A nanobody against a Nitrospinaceae pentapeptide repeat protein

The target is a pentapeptide repeat-containing protein from Nitrospinaceae, possibly a single domain of it: MTVPGETQRQRAEANKSGLQKANLLGHDLRGADLEEADLSQANLRKSKLDGANLKRARLSGAALSTADLSGADLTGADLTQAELIGTRLQQARLCNATLHRATLSKADLTGADLTGADLSQVINLTCAQLASARVDKTTRLPDYIRLDWLTDTEFKCRDNKRRLDEP

The starting nanobody, numbered sequentially rather than by an antibody scheme, is: QVQLQESGGGLVQAGGSLRLSCAASGSISSNNIMGWYRQAPGKQRELVAHSFTFGGAVYADSVKGRFTISRDNAKNTVYLQMNSLKPEDTAVYYCNAKVFRPGKPSENYWGQGTQVTVSS

Computed backbone of the complex, before any changes:
Amino acid sequence: MTVPGETQRQRAEANKSGLQKANLLGHDLRGADLEEADLSQANLRKSKLDGANLKRARLSGAALSTADLSGADLTGADLTQAELIGTRLQQARLCNATLHRATLSKADLTGADLTGADLSQVINLTCAQLASARVDKTTRLPDYIRLDWLTDTEFKCRDNKRRLDEP
Amino acid sequence: QVQLQESGGGLVQAGGSLRLSCAASGSISSNNIMGWYRQAPGKQRELVAHSFTFGGAVYADSVKGRFTISRDNAKNTVYLQMNSLKPEDTAVYYCNAKVFRPGKPSENYWGQGTQVTVSS
């Protein structure tokens, strides 16, 4: 039961230090101020977080599959082991974010800023995803991705992932 | 409130070029996605191109290689350079801005449209 007049955004903002493991499935959190929020292991599947402020938020182990994070600020956020399958990250700021062991299958990274981000051991990152995003030499990448830099901003990308059905 | 002012449409022969401009004024934030949609008579409005603040663009398959979107962030203006125009490009072209604001849901703004007509 929601309190009349209180939005899902307002409730999340009021409780942002205590959202560990919270069930926020499909919630409308557009533009929410969740800076430094503790959302570790939260269920954010299908949630609307477009334009949200998530600077330095703890999102380790969070489920974000099919969430909309377009234009969100995730600068310095901890997304270690986050599930980001099919997540919309268009123009998201991920500067210096930690995505170590996160899953990025089918995530839309078009126009996202990945400068300084730690993508080491990320699962299912593709060259197409990286070509669509802003990447620099400080961005850490999983071992199956190799960038051959042509200029400070242009690169060729090689992907040498093993398929599970290959010997 | 954000207002979008389009310019640059008109009549052009097939194979020709046009450059559309869309200037945003009012309370536009720097966190936005601006672009162009078009609608031909009897058809649904469709995406032409998006431009992102930090670089990068998305194009419809039908315009790739012929159209280029660019932006001037200082003027909050996006441009659509349309080369090698075909009669199939005939449509009303609409500027769009999706604007992200702290504490508010994202908002979509539309221009009034500018007619592009490509004669054979």

All structures and binding outcomes here are computed by a model, and none has been measured.

The first round makes the replacements F52Y and K104S, and the model finds the nanobody more likely to bind. In CDR2, Phe52 lies against the target's Gln90, Thr110 and Gly111, while Tyr52 keeps the latter two. Position 104, in CDR3, only grazes the target's Arg30 and Gly31 either way. Removing a positive charge near an arginine may help, but the contacts show no clear gain. This variant becomes the current lead.

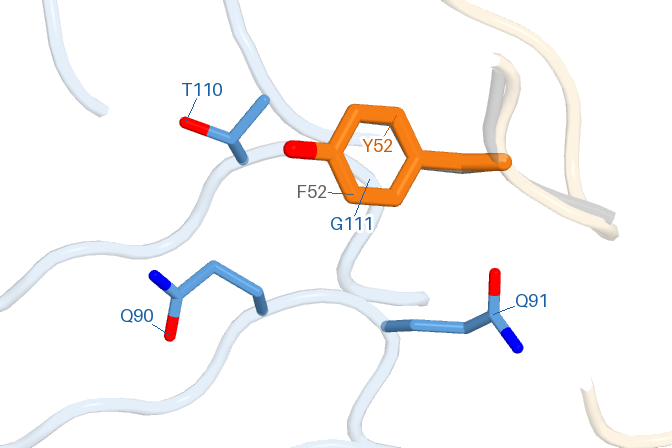
F52Y beside the target's Gln90, Gln91, Thr110 and Gly111, with the old side chain gray, the new one orange and target residues blue. Here and below, any dashes link polar atoms that lie close in one sampled model; the discussion ignores those that don't recur across predictions.

Next come R101T and S106Q in CDR3, which make predicted binding far less likely. In the current lead, Arg101 brushes the target's Gly31 and Ser106 hydrogen-bonds to its Asp50. The variant has no reliable pose. Glutamine may be too long to preserve serine's bond, though the loss of arginine could also matter.

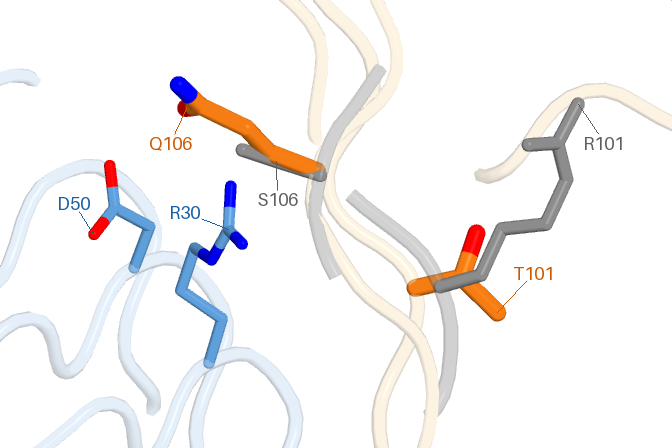
S106Q and R101T, with the target's Arg30 and Asp50.

With Y52N and K98R, the design is much less likely to bind, by the model, and cannot be placed with confidence. Asparagine lacks the ring that Tyr52 rests on the target's Thr110 and Gly111. In CDR3, Lys98 sits near the target's Arg88, and arginine would leave that meeting of like charges unrelieved.

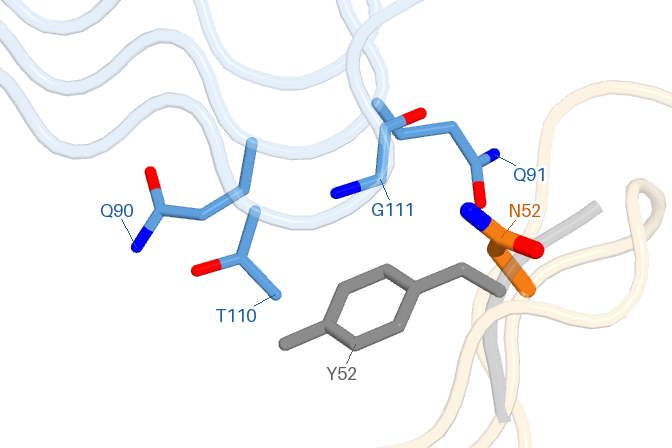
Y52N laid onto the earlier pose, with the target's Gln90, Gln91, Thr110 and Gly111.

Pairing Y52N with S104K also leaves the nanobody far less likely to bind in the model, again without a dependable pose. Lys104 was tolerated in the starting design, at the fringe of the target's Arg30 and Gly31. Suspicion therefore falls on removing the ring at 52.

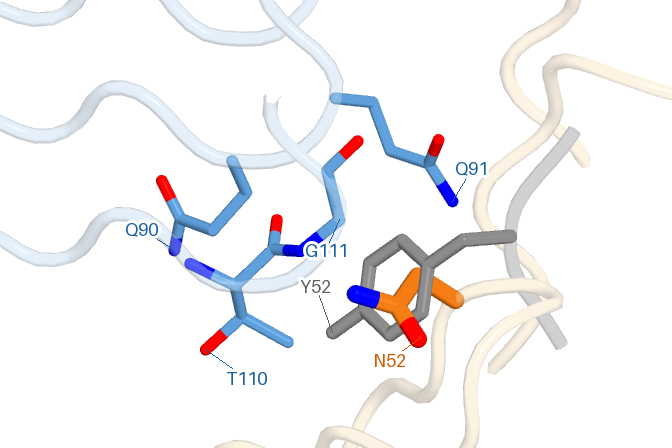
Y52N near the target's Gln90, Gln91, Thr110 and Gly111.

The following round tries F54I and S104D, and the predicted chance of binding drops sharply. Phe54, in CDR2, spreads across the target's Gln91, Arg93 and Asp113, a surface that branched isoleucine may cover less well than a flat ring. Aspartate adds a charge where Ser104 makes only glancing contact. No convincing pose emerges to separate the two effects.

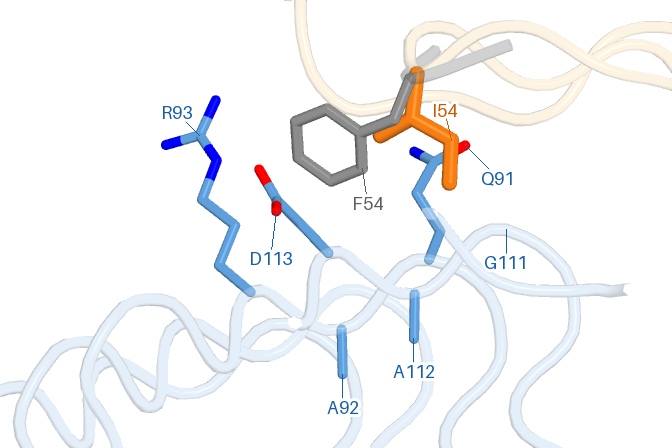
F54I laid onto the earlier pose, with the target's Gln91, Arg93, Gly111 and Asp113.

G56K and P102A give a design the model considers far more likely to bind. Gly56, in CDR2, has no lasting contact, whereas Lys56 reaches the target's Glu154 and forms a salt bridge. The nanobody's Phe54 trades the target's Gln91 for Ala112, and Ala102 in CDR3 skims the target's Gly31 as proline did. The new charge pair is a plausible explanation, although losing proline may also relax the loop. Both replacements enter the current lead.

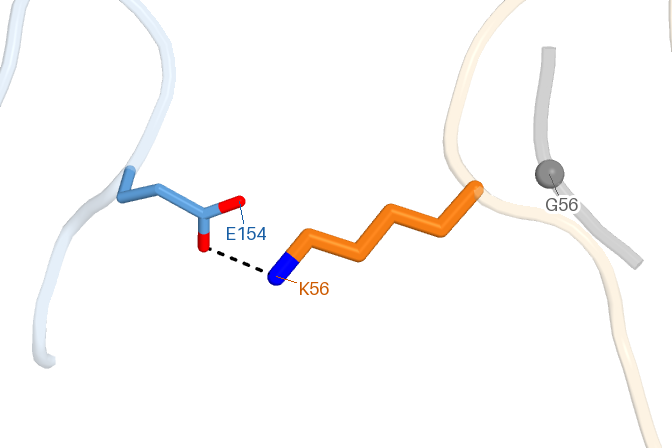
G56K with the target's Glu154.

After F54R and F100Y, binding is predicted to be far less likely, and the pose is uncertain. Phe54 covers the target's Arg93, Gly111, Ala112, Asp113 and Arg134, so an arginine here would face two positive side chains. Phe100, in CDR3, lies over the target's Asp50, Gly51, Ser70 and Gly71. Glycines let a ring approach the backbone closely, perhaps leaving little room for an added hydroxyl.

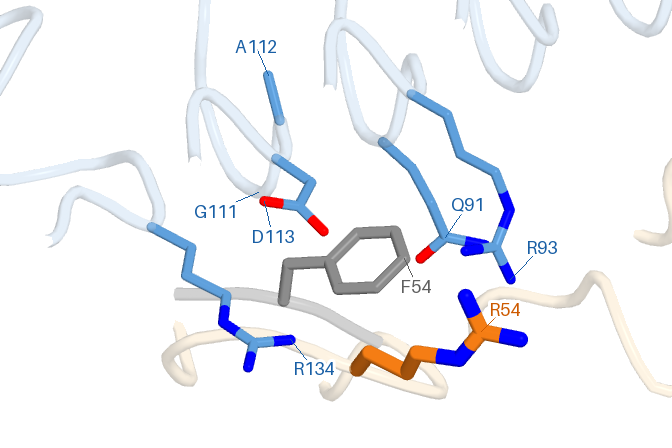
F54R laid onto the earlier pose, with the target's Arg93, Gly111, Asp113 and Arg134.

The model likewise rates a variant with I33Y and F100M much less likely to bind, and finds no trustworthy pose. Ile33, in CDR1, rests against the target's Gln91, where tyrosine could be too bulky. Methionine keeps position 100 hydrophobic but offers no flat face to the target's Gly51 and Gly71.

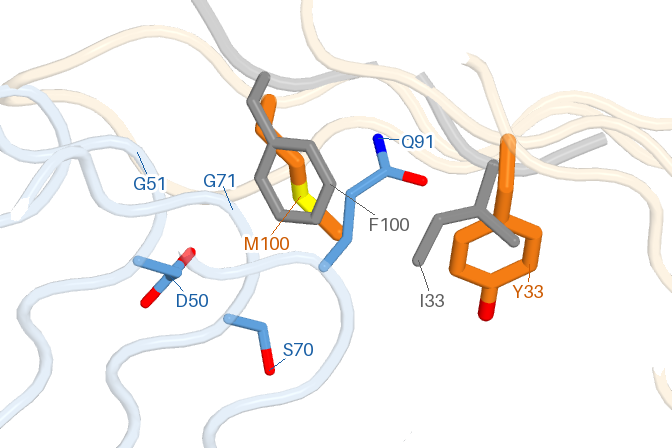
F100M and I33Y laid onto the earlier pose, with the target's Asp50, Gly51, Ser70, Gly71 and Gln91.

T53S and A102T make the nanobody more likely to bind, by the model. Ser53, in CDR2, keeps threonine's backbone and side-chain hydrogen bonds to the target's Gln91 while giving up its packing there. Thr102 now meets the target's Asn53, where alanine only grazed Gly31.

Neighboring residues adjust as well. The nanobody's Asn31 moves a hydrogen bond from the target's Gly71 backbone to that of Gln91, and Tyr52 exchanges Gly111 for Gln91. Phe54 leaves the target's Arg93, and Lys56 bonds to its Ala131 backbone. Shedding a methyl group at 53 may let the loops settle around Gln91. This design is now the current lead.

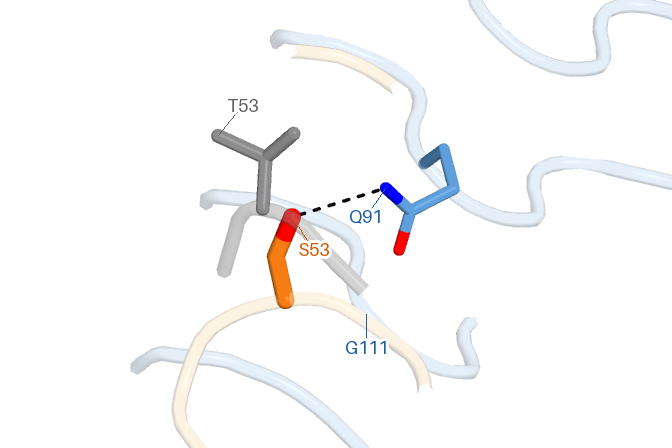
T53S beside the target's Gln91 and Gly111.

A round with F54Y and F100Y yields a design far less likely to bind, according to the model. Tyr54 touches the target's Arg93 and Asp113 but loses phenylalanine's contacts with Gly111 and Arg134. Tyr100 retains the target's Gly71 and loses Ser70 and Gln91. One or both hydroxyls seem to spoil the fit, and moving the nanobody's Lys98 away from the target's Arg88 does not compensate.

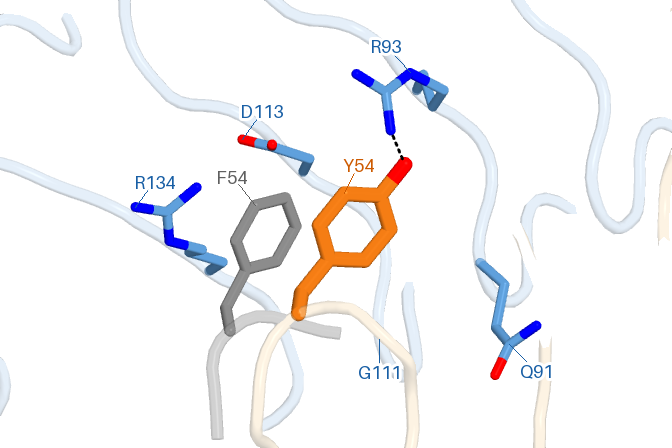
F54Y, with the old binder laid onto the new pose, near the target's Arg93, Gly111, Asp113 and Arg134.

S53T together with P105Q makes modelled binding much less likely. Thr53 keeps the hydrogen bonds to the target's Gln91. In CDR3, Gln105 preserves proline's contact with the target's Arg30 and adds hydrogen bonds to Asp28 and Arg30. Yet the pose shifts, and the nanobody's Tyr52 slips from Gln90 and Gln91 toward Gly111. Since earlier leads tolerate Thr53, proline's rigidity may matter more than the added bonds.

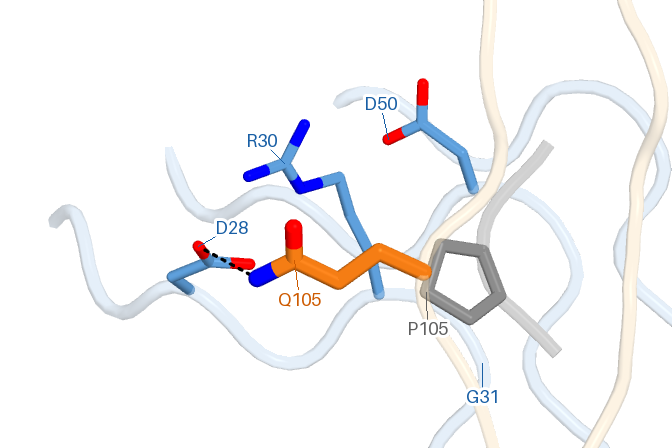
P105Q with the target's Asp28, Arg30, Gly31 and Asp50.

Combining S53T with K56R gives a nanobody less likely to bind in the model. Arg56 keeps lysine's bond to the target's Ala131 backbone but leans on Ala131 instead of Ser132. Thr53 packs against the target's Gln91, while the nanobody's Tyr52 and Phe100 lose touch with it and Asn31 returns to the Gly71 backbone. Much of this also occurs in the previous round, suggesting that the methyl group at 53 displaces its neighbors.

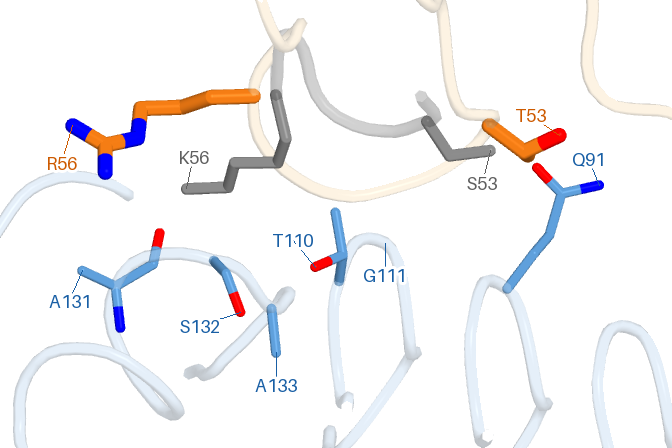
K56R and S53T, with the target's Gln91, Thr110, Gly111, Ala131 and Ser132.

With K56Y and R101N, the predicted likelihood of binding falls. Tyr56 lies against the target's Thr110, Ala131 and Ser132 but lacks lysine's hydrogen bond to the Ala131 backbone. Asn101, like arginine, scarcely reaches the target's Gly51. Wider packing may be a poor exchange for that bond, though the variant also loses two positive charges.

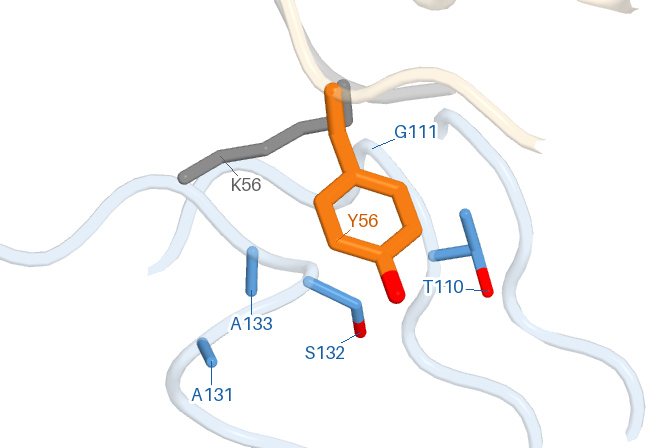
K56Y with the target's Thr110, Ala131 and Ser132.

Y52S and K98W leave the design far less likely to bind, by the model, with no credible pose. Serine is too small to span the target's Gln90, Gln91 and Thr110 as Tyr52 does, consistent with the asparagine variants. Tryptophan removes the like charge near the target's Arg88 but adds considerable bulk.

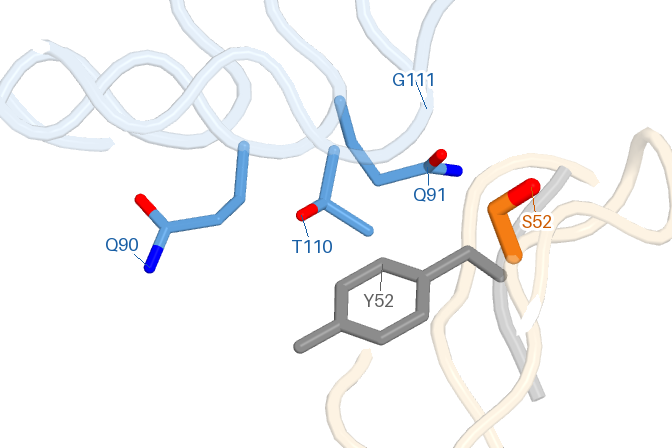
Y52S near the target's Gln90, Gln91, Thr110 and Gly111.

For K56D and T102A, the model finds binding far less likely and settles on no pose. Aspartate cannot donate lysine's hydrogen bond to the target's Ala131 backbone, and it may be repelled by Glu154. Alanine removes the threonine that meets the target's Asn53. Because an earlier lead carries Ala102, the charge reversal is the stronger suspect.

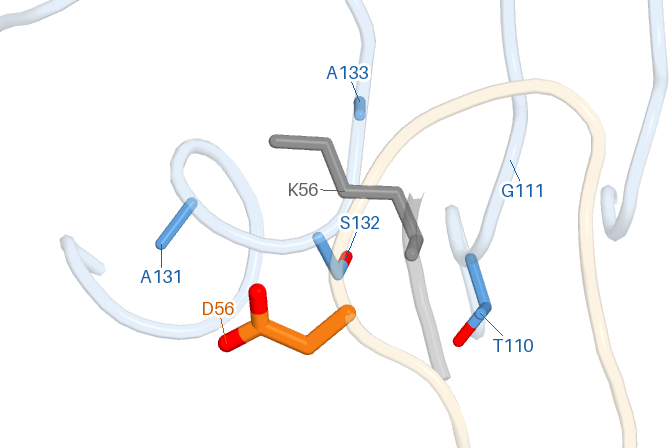
K56D with the target's Thr110, Ala131 and Ser132.

The best design overall carries F52Y, T53S, G56K, P102T and K104S. It has a confidently modelled interface and is predicted to be far more likely to bind than the starting nanobody: QVQLQESGGGLVQAGGSLRLSCAASGSISSNNIMGWYRQAPGKQRELVAHSYSFGKAVYADSVKGRFTISRDNAKNTVYLQMNSLKPEDTAVYYCNAKVFRTGSPSENYWGQGTQVTVSS

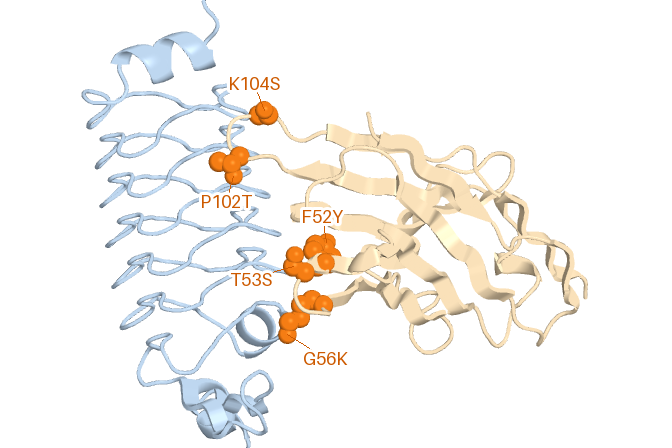
The final complex, with the target pale blue, the nanobody pale orange and side chains that differ from the start as orange spheres.

The predictions favor a binder that surrounds the target's Gln91 with hydrogen bonds from Asn31, Asn32 and a small Ser53, supported by packing from Ile33. They favor flat rings over the neighboring glycine-bearing loops: tyrosine at 52 against Gln90, Gln91 and Thr110, phenylalanine at 54 over Gly111, Asp113 and Arg134, and phenylalanine at 100 over Ser70 and Gly71. At the edges they prefer the nanobody's Lys56 by Ala131, Thr102 on Asn53, Pro105 on Arg30 and Ser106 bonded to Asp50, while Gly103 pairs backbones with the target's Gly51.

They argue against small polar residues at 52, substitutes for either phenylalanine, an acid at 56 and loss of the proline at 105. Since every round changes two residues, these preferences for individual positions remain inferences.